The starting design was a 75-residue minibinder aimed at a pentapeptide repeat-containing protein from Chloroflexota, possibly one domain of it.

Target: MANPEHLALVRSGVEALNRFAREHEDIALDLEGADLHGLDLQEARLQGARLAGANLEGCDLRNARLNAADMRGCNLRNADLRETGMHRANLTDADLRSAHFATMGVGGQQMCISAASFQGVRWDREELERILALINLNPDWEIRYEIVPRSGQ

Starting binder: MKKKTFYVVIPVNDELEIKAEVEAKTVAELLQVLHENGFLRLANGSITVSSDDGTIEIPIDGNDFDPEELIKLYE

The predicted pose of the binder on its target:
Amino acid sequence: MANPEHLALVRSGVEALNRFAREHEDIALDLEGADLHGLDLQEARLQGARLAGANLEGCDLRNARLNAADMRGCNLRNADLRETGMHRANLTDADLRSAHFATMGVGGQQMCISAASFQGVRWDREELERILALINLNPDWEIRYEIVPRSGQ
Amino acid sequence: MKKKTFYVVIPVNDELEIKAEVEAKTVAELLQVLHENGFLRLANGSITVSSDDGTIEIPIDGNDFDPEELIKLYE
Repeated sequence: MANPEHLALVRSGVEALNRFAREHEDIALDLEGADLHGLDLQEARLQGARLAGANLEGCDLRNARLNAADMRGCNLRNADLRETGMHRANLTDADLRSAHFATMGVGGQQMCISAASFQGVRWDREELERILALINLNPDWEIRYEIVPRSGQ
Repeated sequence: MKKKTFYVVIPVNDELEIKAEVEAKTVAELLQVLHENGFLRLANGSITVSSDDGTIEIPIDGNDFDPEELIKLYE
């Protein structure tokens, strides 16, 4: 269950949220299971937040900081995750279908996914192709791959 | 030591898996390459590694696994 004070803080707007985050760097926001769908969370400081099972569908998370966040099983369908920091984030079992990860063309920045967990994540095939293309841009390596349906028995 | 082709099957979720071809000298080097390119973090279960020398399954036990510790097992 989300902390009611933290939930109210997030819903009051990113400016207030970020001020709280700066003043209380040792407090992880408890937003477990919270319904946050459709919110404008651009540049939100959500480092270490507890977001397991939260509904983030359709959120604008551009340039948000989700480093070390617990996002297990959260709903990120249609969320805008371009330029989002997710270093060490736990996205186990999250739903990322129709989410936006990168800006194609001029000025795009790579989404920071260093050390993030994607075990069990639900992807559209096209989304998985996009994330693998971003991963496989390392100039020292080229991995030939294809994405196929799981071999059923 | 000559590089050889490894064929890797990485389960992603209930619906999708990744089939990759990687040139490496050893299984340890293969795992290092997969780790550095983020492919191991996408795995949801055991990956299957095949080469001319046979097929093995390497468990990727949740997102709590330690890639460096895993790689050392195959050095």

Every structure and binding outcome here was computed, not measured.

The binder's second strand ran alongside the target's Arg144–Val148 strand, paired through backbone hydrogen bonds. Its first helix lay against the target's Trp141 and Ile143, while binder Ile18, Phe39 and Leu42 gathered around target Leu132. Each variant was compared with the parent sequence, the best design up to that point. Residues numbered above 75 always belong to the target.

## Variant 1

Lys19→Ser, Asn37→Gln and Asn63→Gln left predicted binding about the same, so the parent sequence stayed. Ser19 kept the strand pairing but stopped touching target Val148, and Gln37 still rested on Trp141 and Ile143. Gln63 lost the hydrogen bonds to target Thr92 and Ser117, apparently at little net cost.

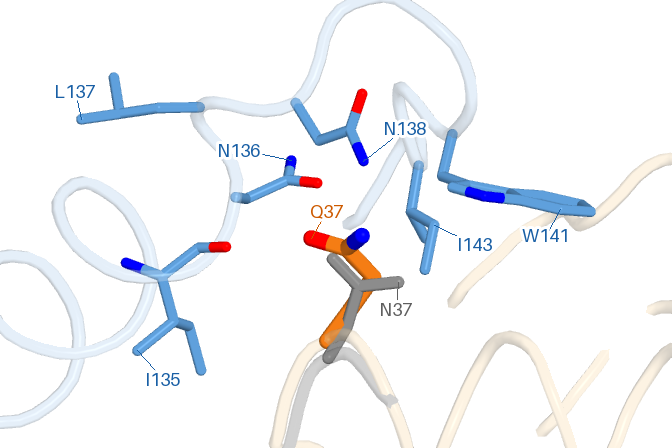
Asn37→Gln near Asn136, Trp141 and Ile143, with the old side chain gray, the new one orange and target residues blue. Only one of the repeated predictions is pictured each time, with dashes for its possible hydrogen bonds; some don't hold up in repeat predictions, and the text doesn't count them.

## Variant 2

With Val12→Tyr, Leu16→Phe and Lys19→Arg, predicted binding was essentially unchanged, and none was kept. Tyr12 added hydrogen bonds to target Trp123 and the backbone of Phe118 and Val121, Phe16 reached Leu128, and Arg19 behaved like lysine. Losses elsewhere, including binder Phe39's contact with Leu132, may have offset these gains.

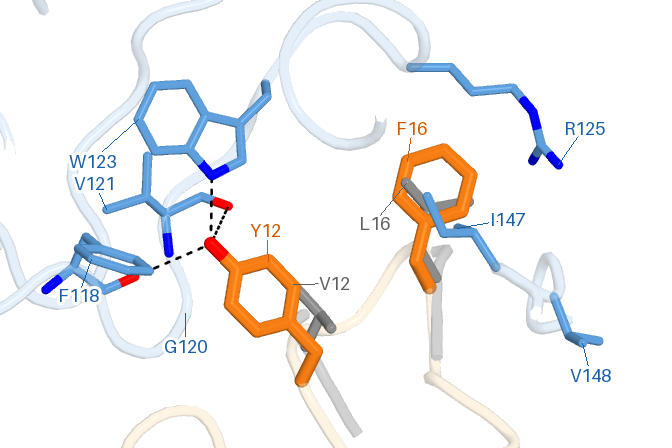
Val12→Tyr and Leu16→Phe beside target Phe118, Val121, Trp123, Arg125 and Ile147.

## Variant 3

Glu15→Leu, Glu36→Asp and Ala43→Ile weakened predicted binding. Leu15 kept the backbone bond to target Arg150, and the other two positions stayed on the fringe. Binder Asn44 lost a hydrogen bond to Gln119, but that also happened harmlessly in variant 1, so the contacts left this result unexplained.

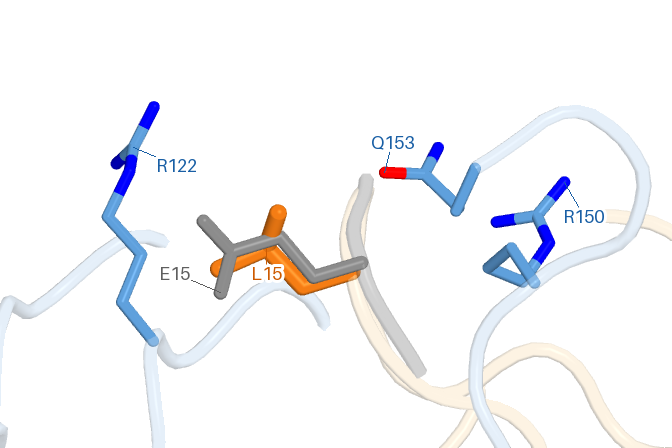
Glu15→Leu near target Arg122 and Arg150.

## Variant 4

Val33→Ala, Glu36→Gln and Asp64→Asn strengthened predicted binding, and all three entered the parent sequence. In the first helix, Ala33 gave up target Ile143 but kept Trp141, while Gln36 turned a glancing contact with Trp141 into a hydrogen bond. Binder Glu29 also met that ring, and Asn37 bonded to target Asn136. The smaller alanine may have let the helix settle better. Position 64 had no lasting contact before or after.

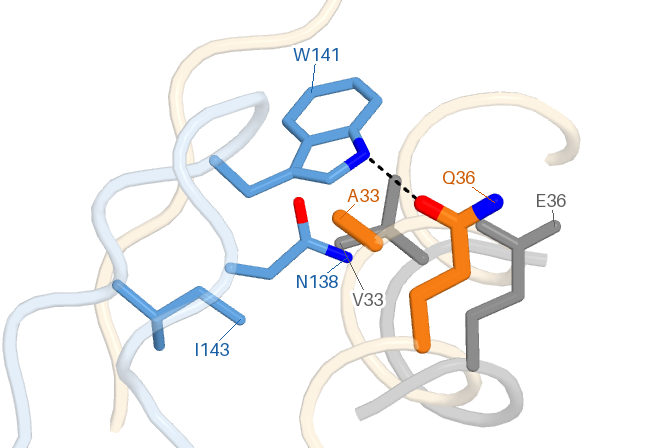
Val33→Ala and Glu36→Gln by target Asn138, Trp141 and Ile143.

## Variant 5

Predicted binding was stronger with Pro11→Glu, Glu29→Ala and Leu42→Phe, which were all carried forward. Leu42 had touched target Phe118, Trp123, Leu128 and Leu132. The larger phenylalanine also reached Ile131 and Ile135, plausibly filling this hydrophobic pocket better. Glu11 formed a salt bridge with target Arg150 as binder Glu17 lost its own, and Ala29 only brushed Trp141. No single swap could be credited.

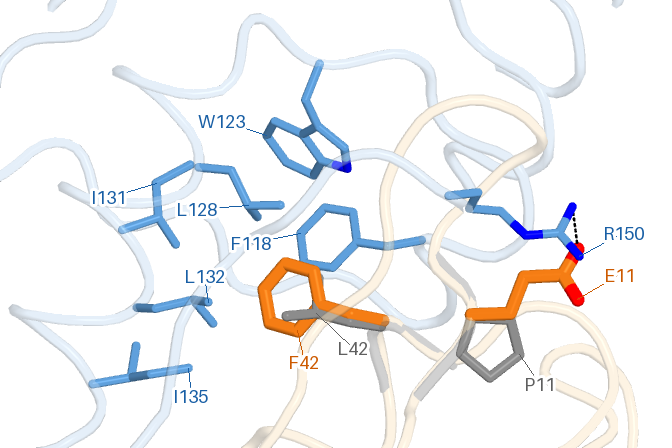
Leu42→Phe among target Phe118, Trp123, Leu128, Ile131, Leu132 and Ile135, and Pro11→Glu by Arg150.

## Variant 6

Asp14→Glu, Ile18→Leu and Arg41→Lys made predicted binding much weaker. The longer Glu14 lost the salt bridge to target Arg122, and Leu18 kept Leu132 but lost Tyr145. Lys41 traded its contacts with target Phe118 for a hydrogen bond to Ile113's backbone. Each swap preserved chemical character, suggesting that length and branching mattered somewhere in this set.

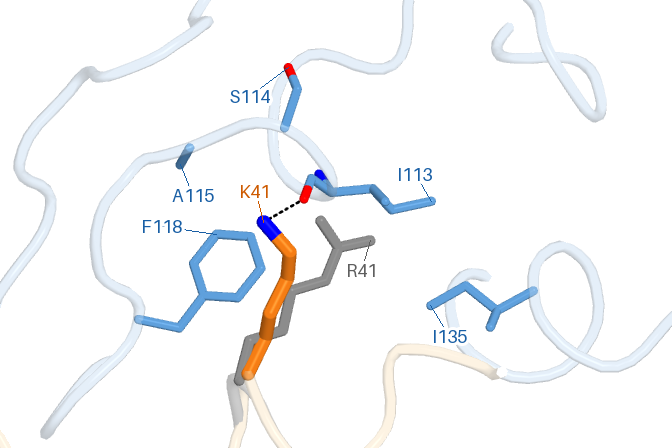
Arg41→Lys near target Ile113, Ala115 and Phe118.

## Variant 7

Lys25→Arg, Gln36→Met and Arg41→Lys gave weaker predicted binding. Met36 lay against target Trp141 without glutamine's hydrogen bond, and Lys41 only grazed the loop around Phe118, losing the backbone bond there. Either loss could have contributed. Position 25 had no consistent target contact with either residue.

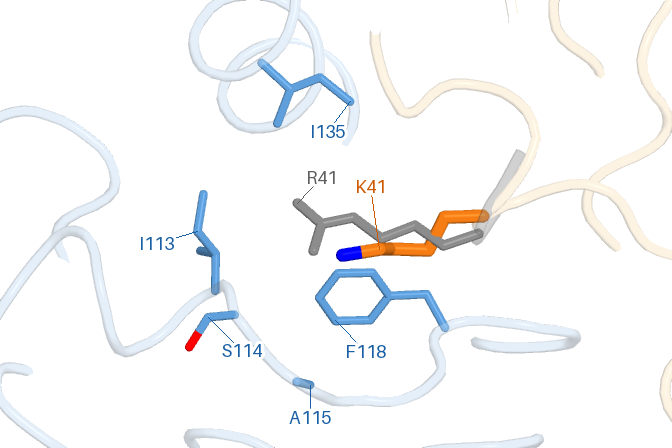
Arg41→Lys alongside target Ser114, Ala115 and Phe118.

## Variant 8

After Glu15→Arg and Asp61→Glu, predicted binding was far weaker. In the parent sequence, Glu15 formed salt bridges with target Arg97 and Arg122. Arginine kept the backbone bond to Arg150 but lost both bridges and brought positive charge to a positive patch, the likeliest cause. Position 61 remained marginal.

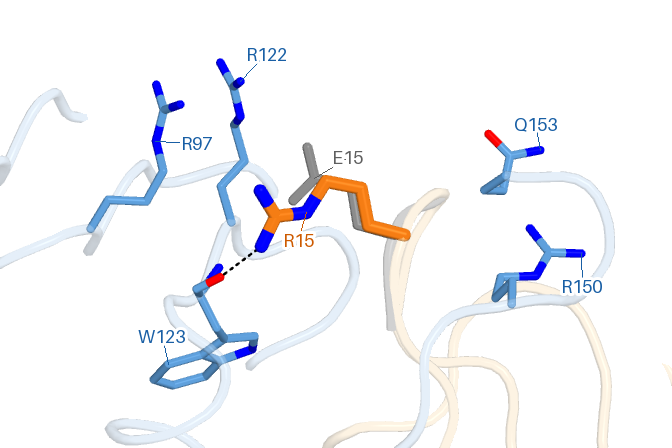
Glu15→Arg among target Arg97, Arg122 and Arg150.

## Variant 9

Glu15→Tyr, Ala20→Thr and Leu34→Ala greatly weakened predicted binding. No reliable bound arrangement emerged, so the new contacts were unknown. Tyrosine could not supply Glu15's negative charge, and threonine added bulk where Ala20 had met target Tyr145. Leu34 had hardly touched the target, though trimming it might have disturbed the binder's own fold.

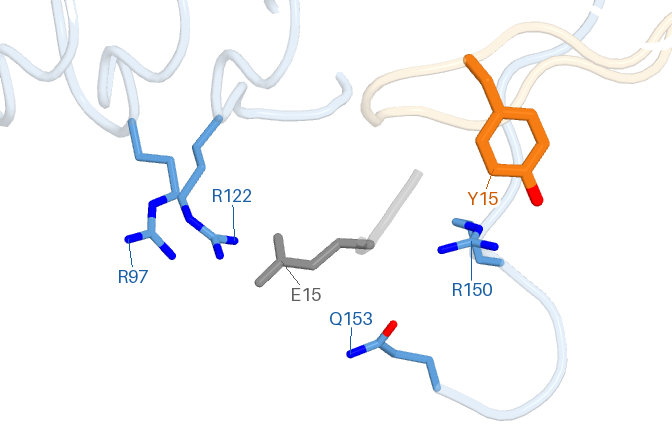
Glu15→Tyr near target Arg97, Arg122 and Arg150, with the variant overlaid on the parent sequence's pose.

## Variant 10

The pair Glu21→Leu and Arg41→Leu weakened predicted binding. Leu21 held the backbone pairing with target Arg144 but lost the salt bridge to it. Leu41 left Phe118, leaning on target Ile113 and Ser114 and making a backbone bond to Gln119. These new contacts seemingly did not make up for the losses.

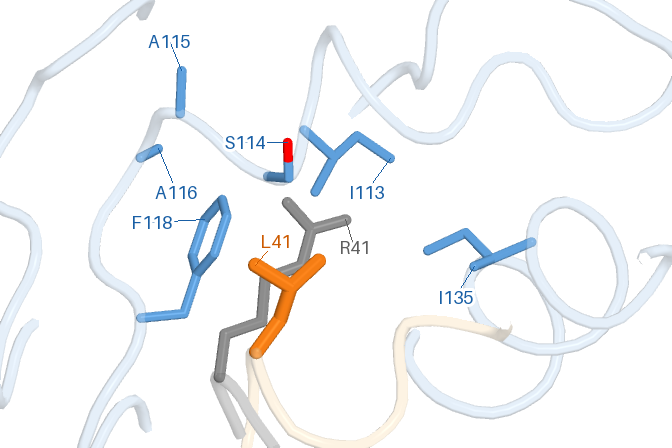
Arg41→Leu by target Ile113, Ser114 and Phe118.

## Variant 11

Predicted binding was weaker with Glu17→Ala, Glu21→Lys and Asn63→Asp. Ala17 no longer lay across target Val148 and Arg150, Lys21 replaced the salt bridge to Arg144 with a like charge, and Asp63 lost the hydrogen bond to Thr92. Both strand positions kept their backbone bonds, suggesting that pairing alone was not enough.

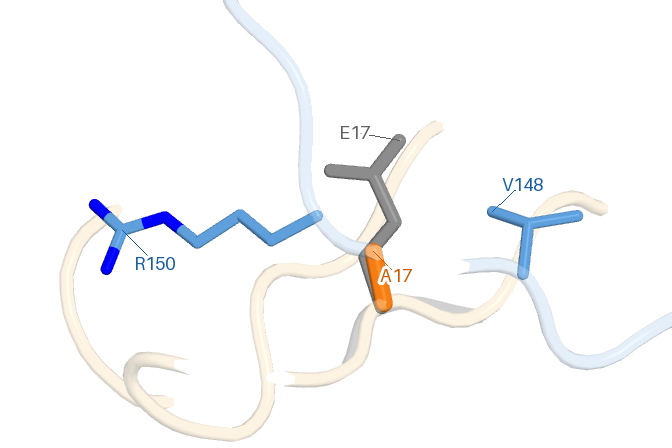
Glu17→Ala opposite target Val148 and Arg150.

## Variant 12

Val12→Thr, Glu17→Ile and Ala43→Pro produced much weaker predicted binding. Thr12 lost valine's hydrophobic contact with target Leu128 and made a backbone bond to Gly120. Ile17 kept glutamate's contacts without its charge, and Pro43 gained a backbone bond to target Gln119. A polar group near the pocket or a stiffened loop might have hurt, but the contacts did not explain so large a drop.

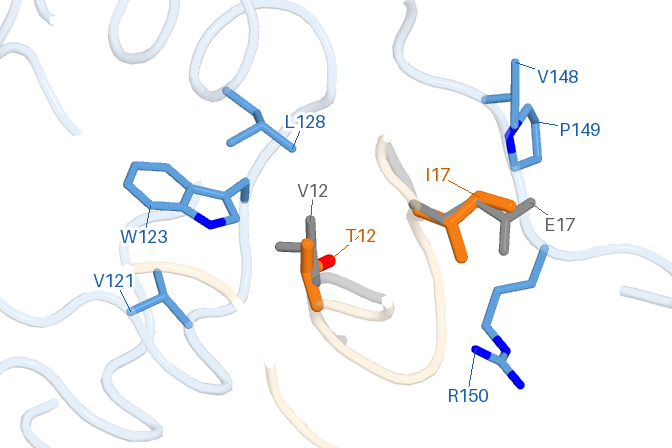
Glu17→Ile and Val12→Thr near target Val121, Leu128, Val148 and Arg150.

## Variant 13

Leu16→Ile, Glu17→Thr and Gly62→Phe led to weaker predicted binding. Ile16 exchanged target Ile147 for Trp123, and the shorter Thr17 no longer reached Arg150. Phe62 met target Ala116 and Ser117 but lost glycine's backbone bond to Gln119. Binder Phe42 also lost Ile131, hinting at a looser fit in the pocket.

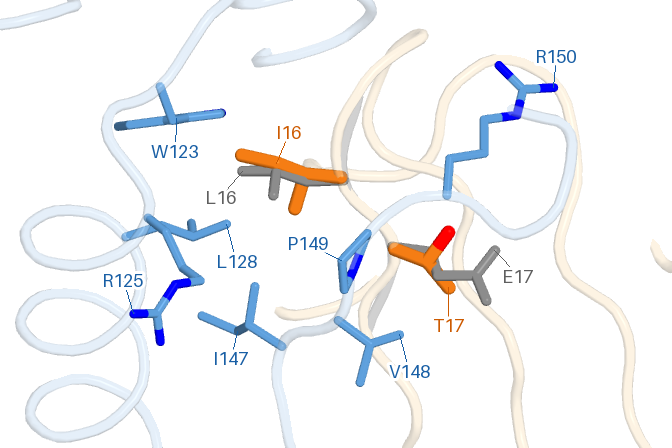
Leu16→Ile and Glu17→Thr near target Trp123, Arg125, Ile147, Val148 and Arg150.

## Variant 14

With Ala29→Glu and Arg41→Lys, predicted binding was stronger, and both joined the parent sequence. The restored Glu29 lay against target Trp141 again. Lys41 gave up arginine's packing against Phe118 but kept the backbone bond there and added a hydrogen bond to Ile113's backbone. Lysine had never held both bonds in variants 6 and 7, so its value may have depended on the accompanying swaps.

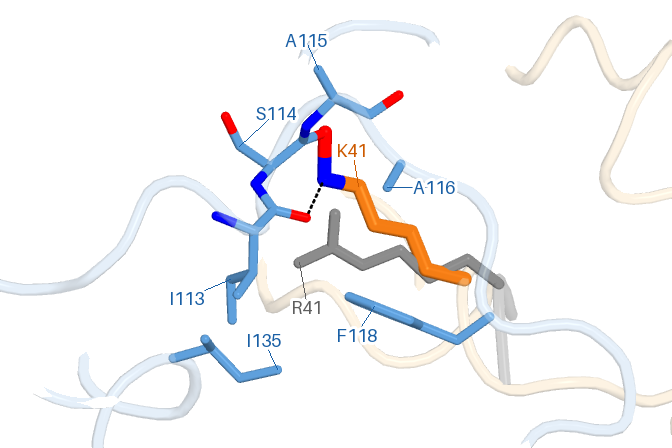
Arg41→Lys with target Ile113, Ala116 and Phe118.

## Variant 15

Asp14→Glu, Ala20→Asp and Gln36→Phe resulted in weaker predicted binding. Glu14 again lost the salt bridge to target Arg122. Asp20 pressed a charge against hydrophobic Ile143, which alanine had only skimmed, and Phe36 lost the hydrogen bond to Trp141 while scarcely touching it. Any of these could have been costly.

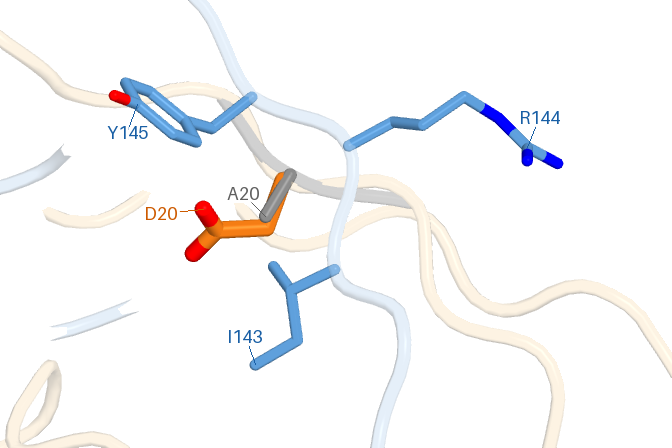
Ala20→Asp facing target Ile143, Arg144 and Tyr145.

## Variant 16

Predicted binding was far weaker with Glu15→Asp and Asn37→Arg. The shorter Asp15 still bridged to target Arg122 but not Arg97. Arg37 added backbone-directed hydrogen bonds to target Ile135, Asn136, Asn138 and Trp141, yet binder Glu29, Gln32 and Gln36 all lost contacts with Trp141. The bulky arginine may have pushed the helix away.

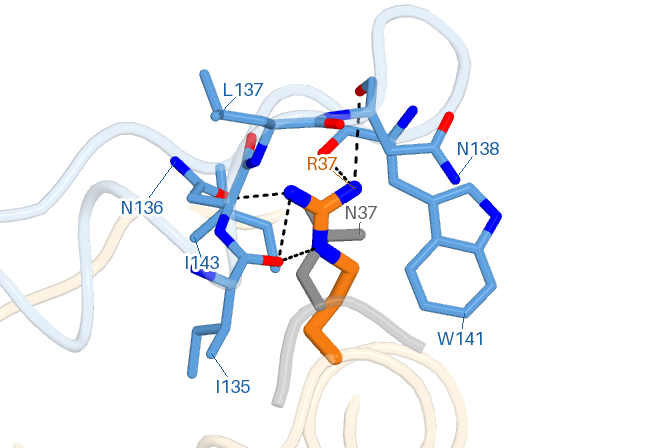
Asn37→Arg among target Ile135, Asn136, Asn138 and Trp141.

## Variant 17

Asp14→Glu, Ala33→Val and Asn44→Ser weakened predicted binding. Glu14 once more missed target Arg122, and Ser44 touched Gln119 instead of Gly120. Val33 regained Ile143, but binder Glu29 and Gln32 came off Trp141, consistent with a small residue letting the helix seat better.

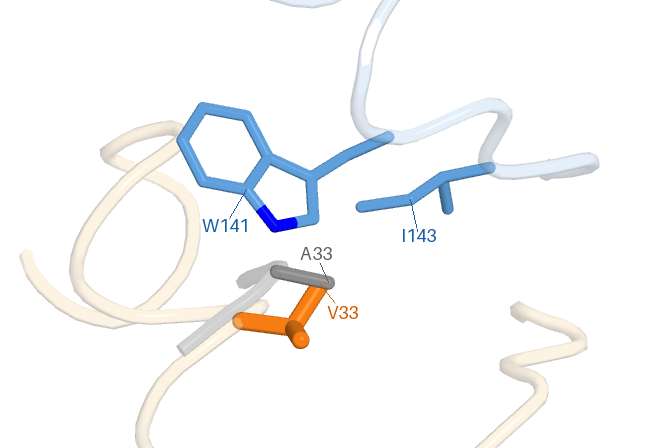
Ala33→Val against target Trp141 and Ile143.

## What the target wants

The best design was variant 14, with a confidently modelled interface and far stronger predicted binding than the start. It carried Pro11→Glu, Val33→Ala, Glu36→Gln, Arg41→Lys, Leu42→Phe and Asp64→Asn.

Final binder: MKKKTFYVVIEVNDELEIKAEVEAKTVAELLQALHQNGFLKFANGSITVSSDDGTIEIPIDGNNFDPEELIKLYE

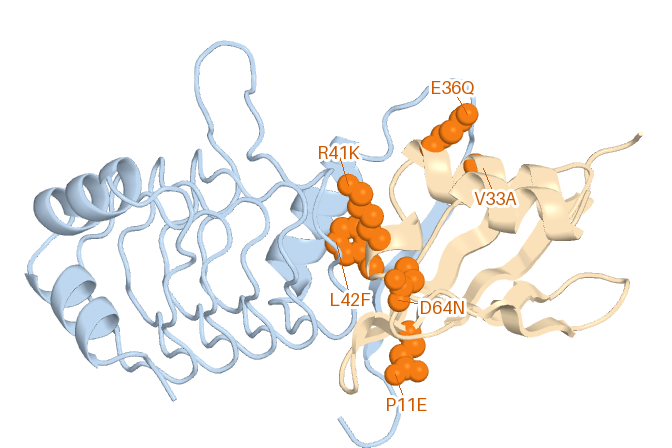
The whole final complex, with the target pale blue, the binder pale orange and side chains that differ from the start as orange spheres.

Because swaps always came in groups, preferences at single positions remained inferences. The predictions favored a binder strand paired with target Arg144–Val148, backed by hydrophobic side chains: Phe42 in the pocket around target Leu128 and Leu132, with Val12, Ile18 and Phe39 nearby.

They also favored acids facing the target's arginines: Glu11 and Glu17 at Arg150, Asp14 at Arg122, Glu15 between Arg97 and Arg122, and Glu21 by Arg144. Length seemed to matter as well as charge, since every variant that replaced Asp14 or Glu15 had weaker predicted binding, even with the other acid.

Around target Trp141, the favored helix had a small Ala33, a hydrogen-bonding Gln36 and a compact Asn37, with Glu29 against the ring. In the following loop, Lys41 fared best when bonded to the backbone of both target Ile113 and Phe118.

The predictions argued against positive charge at binder positions 15 and 21, an acid at 20, and extra bulk at 33 or 37 that displaced the helix's other contacts with Trp141.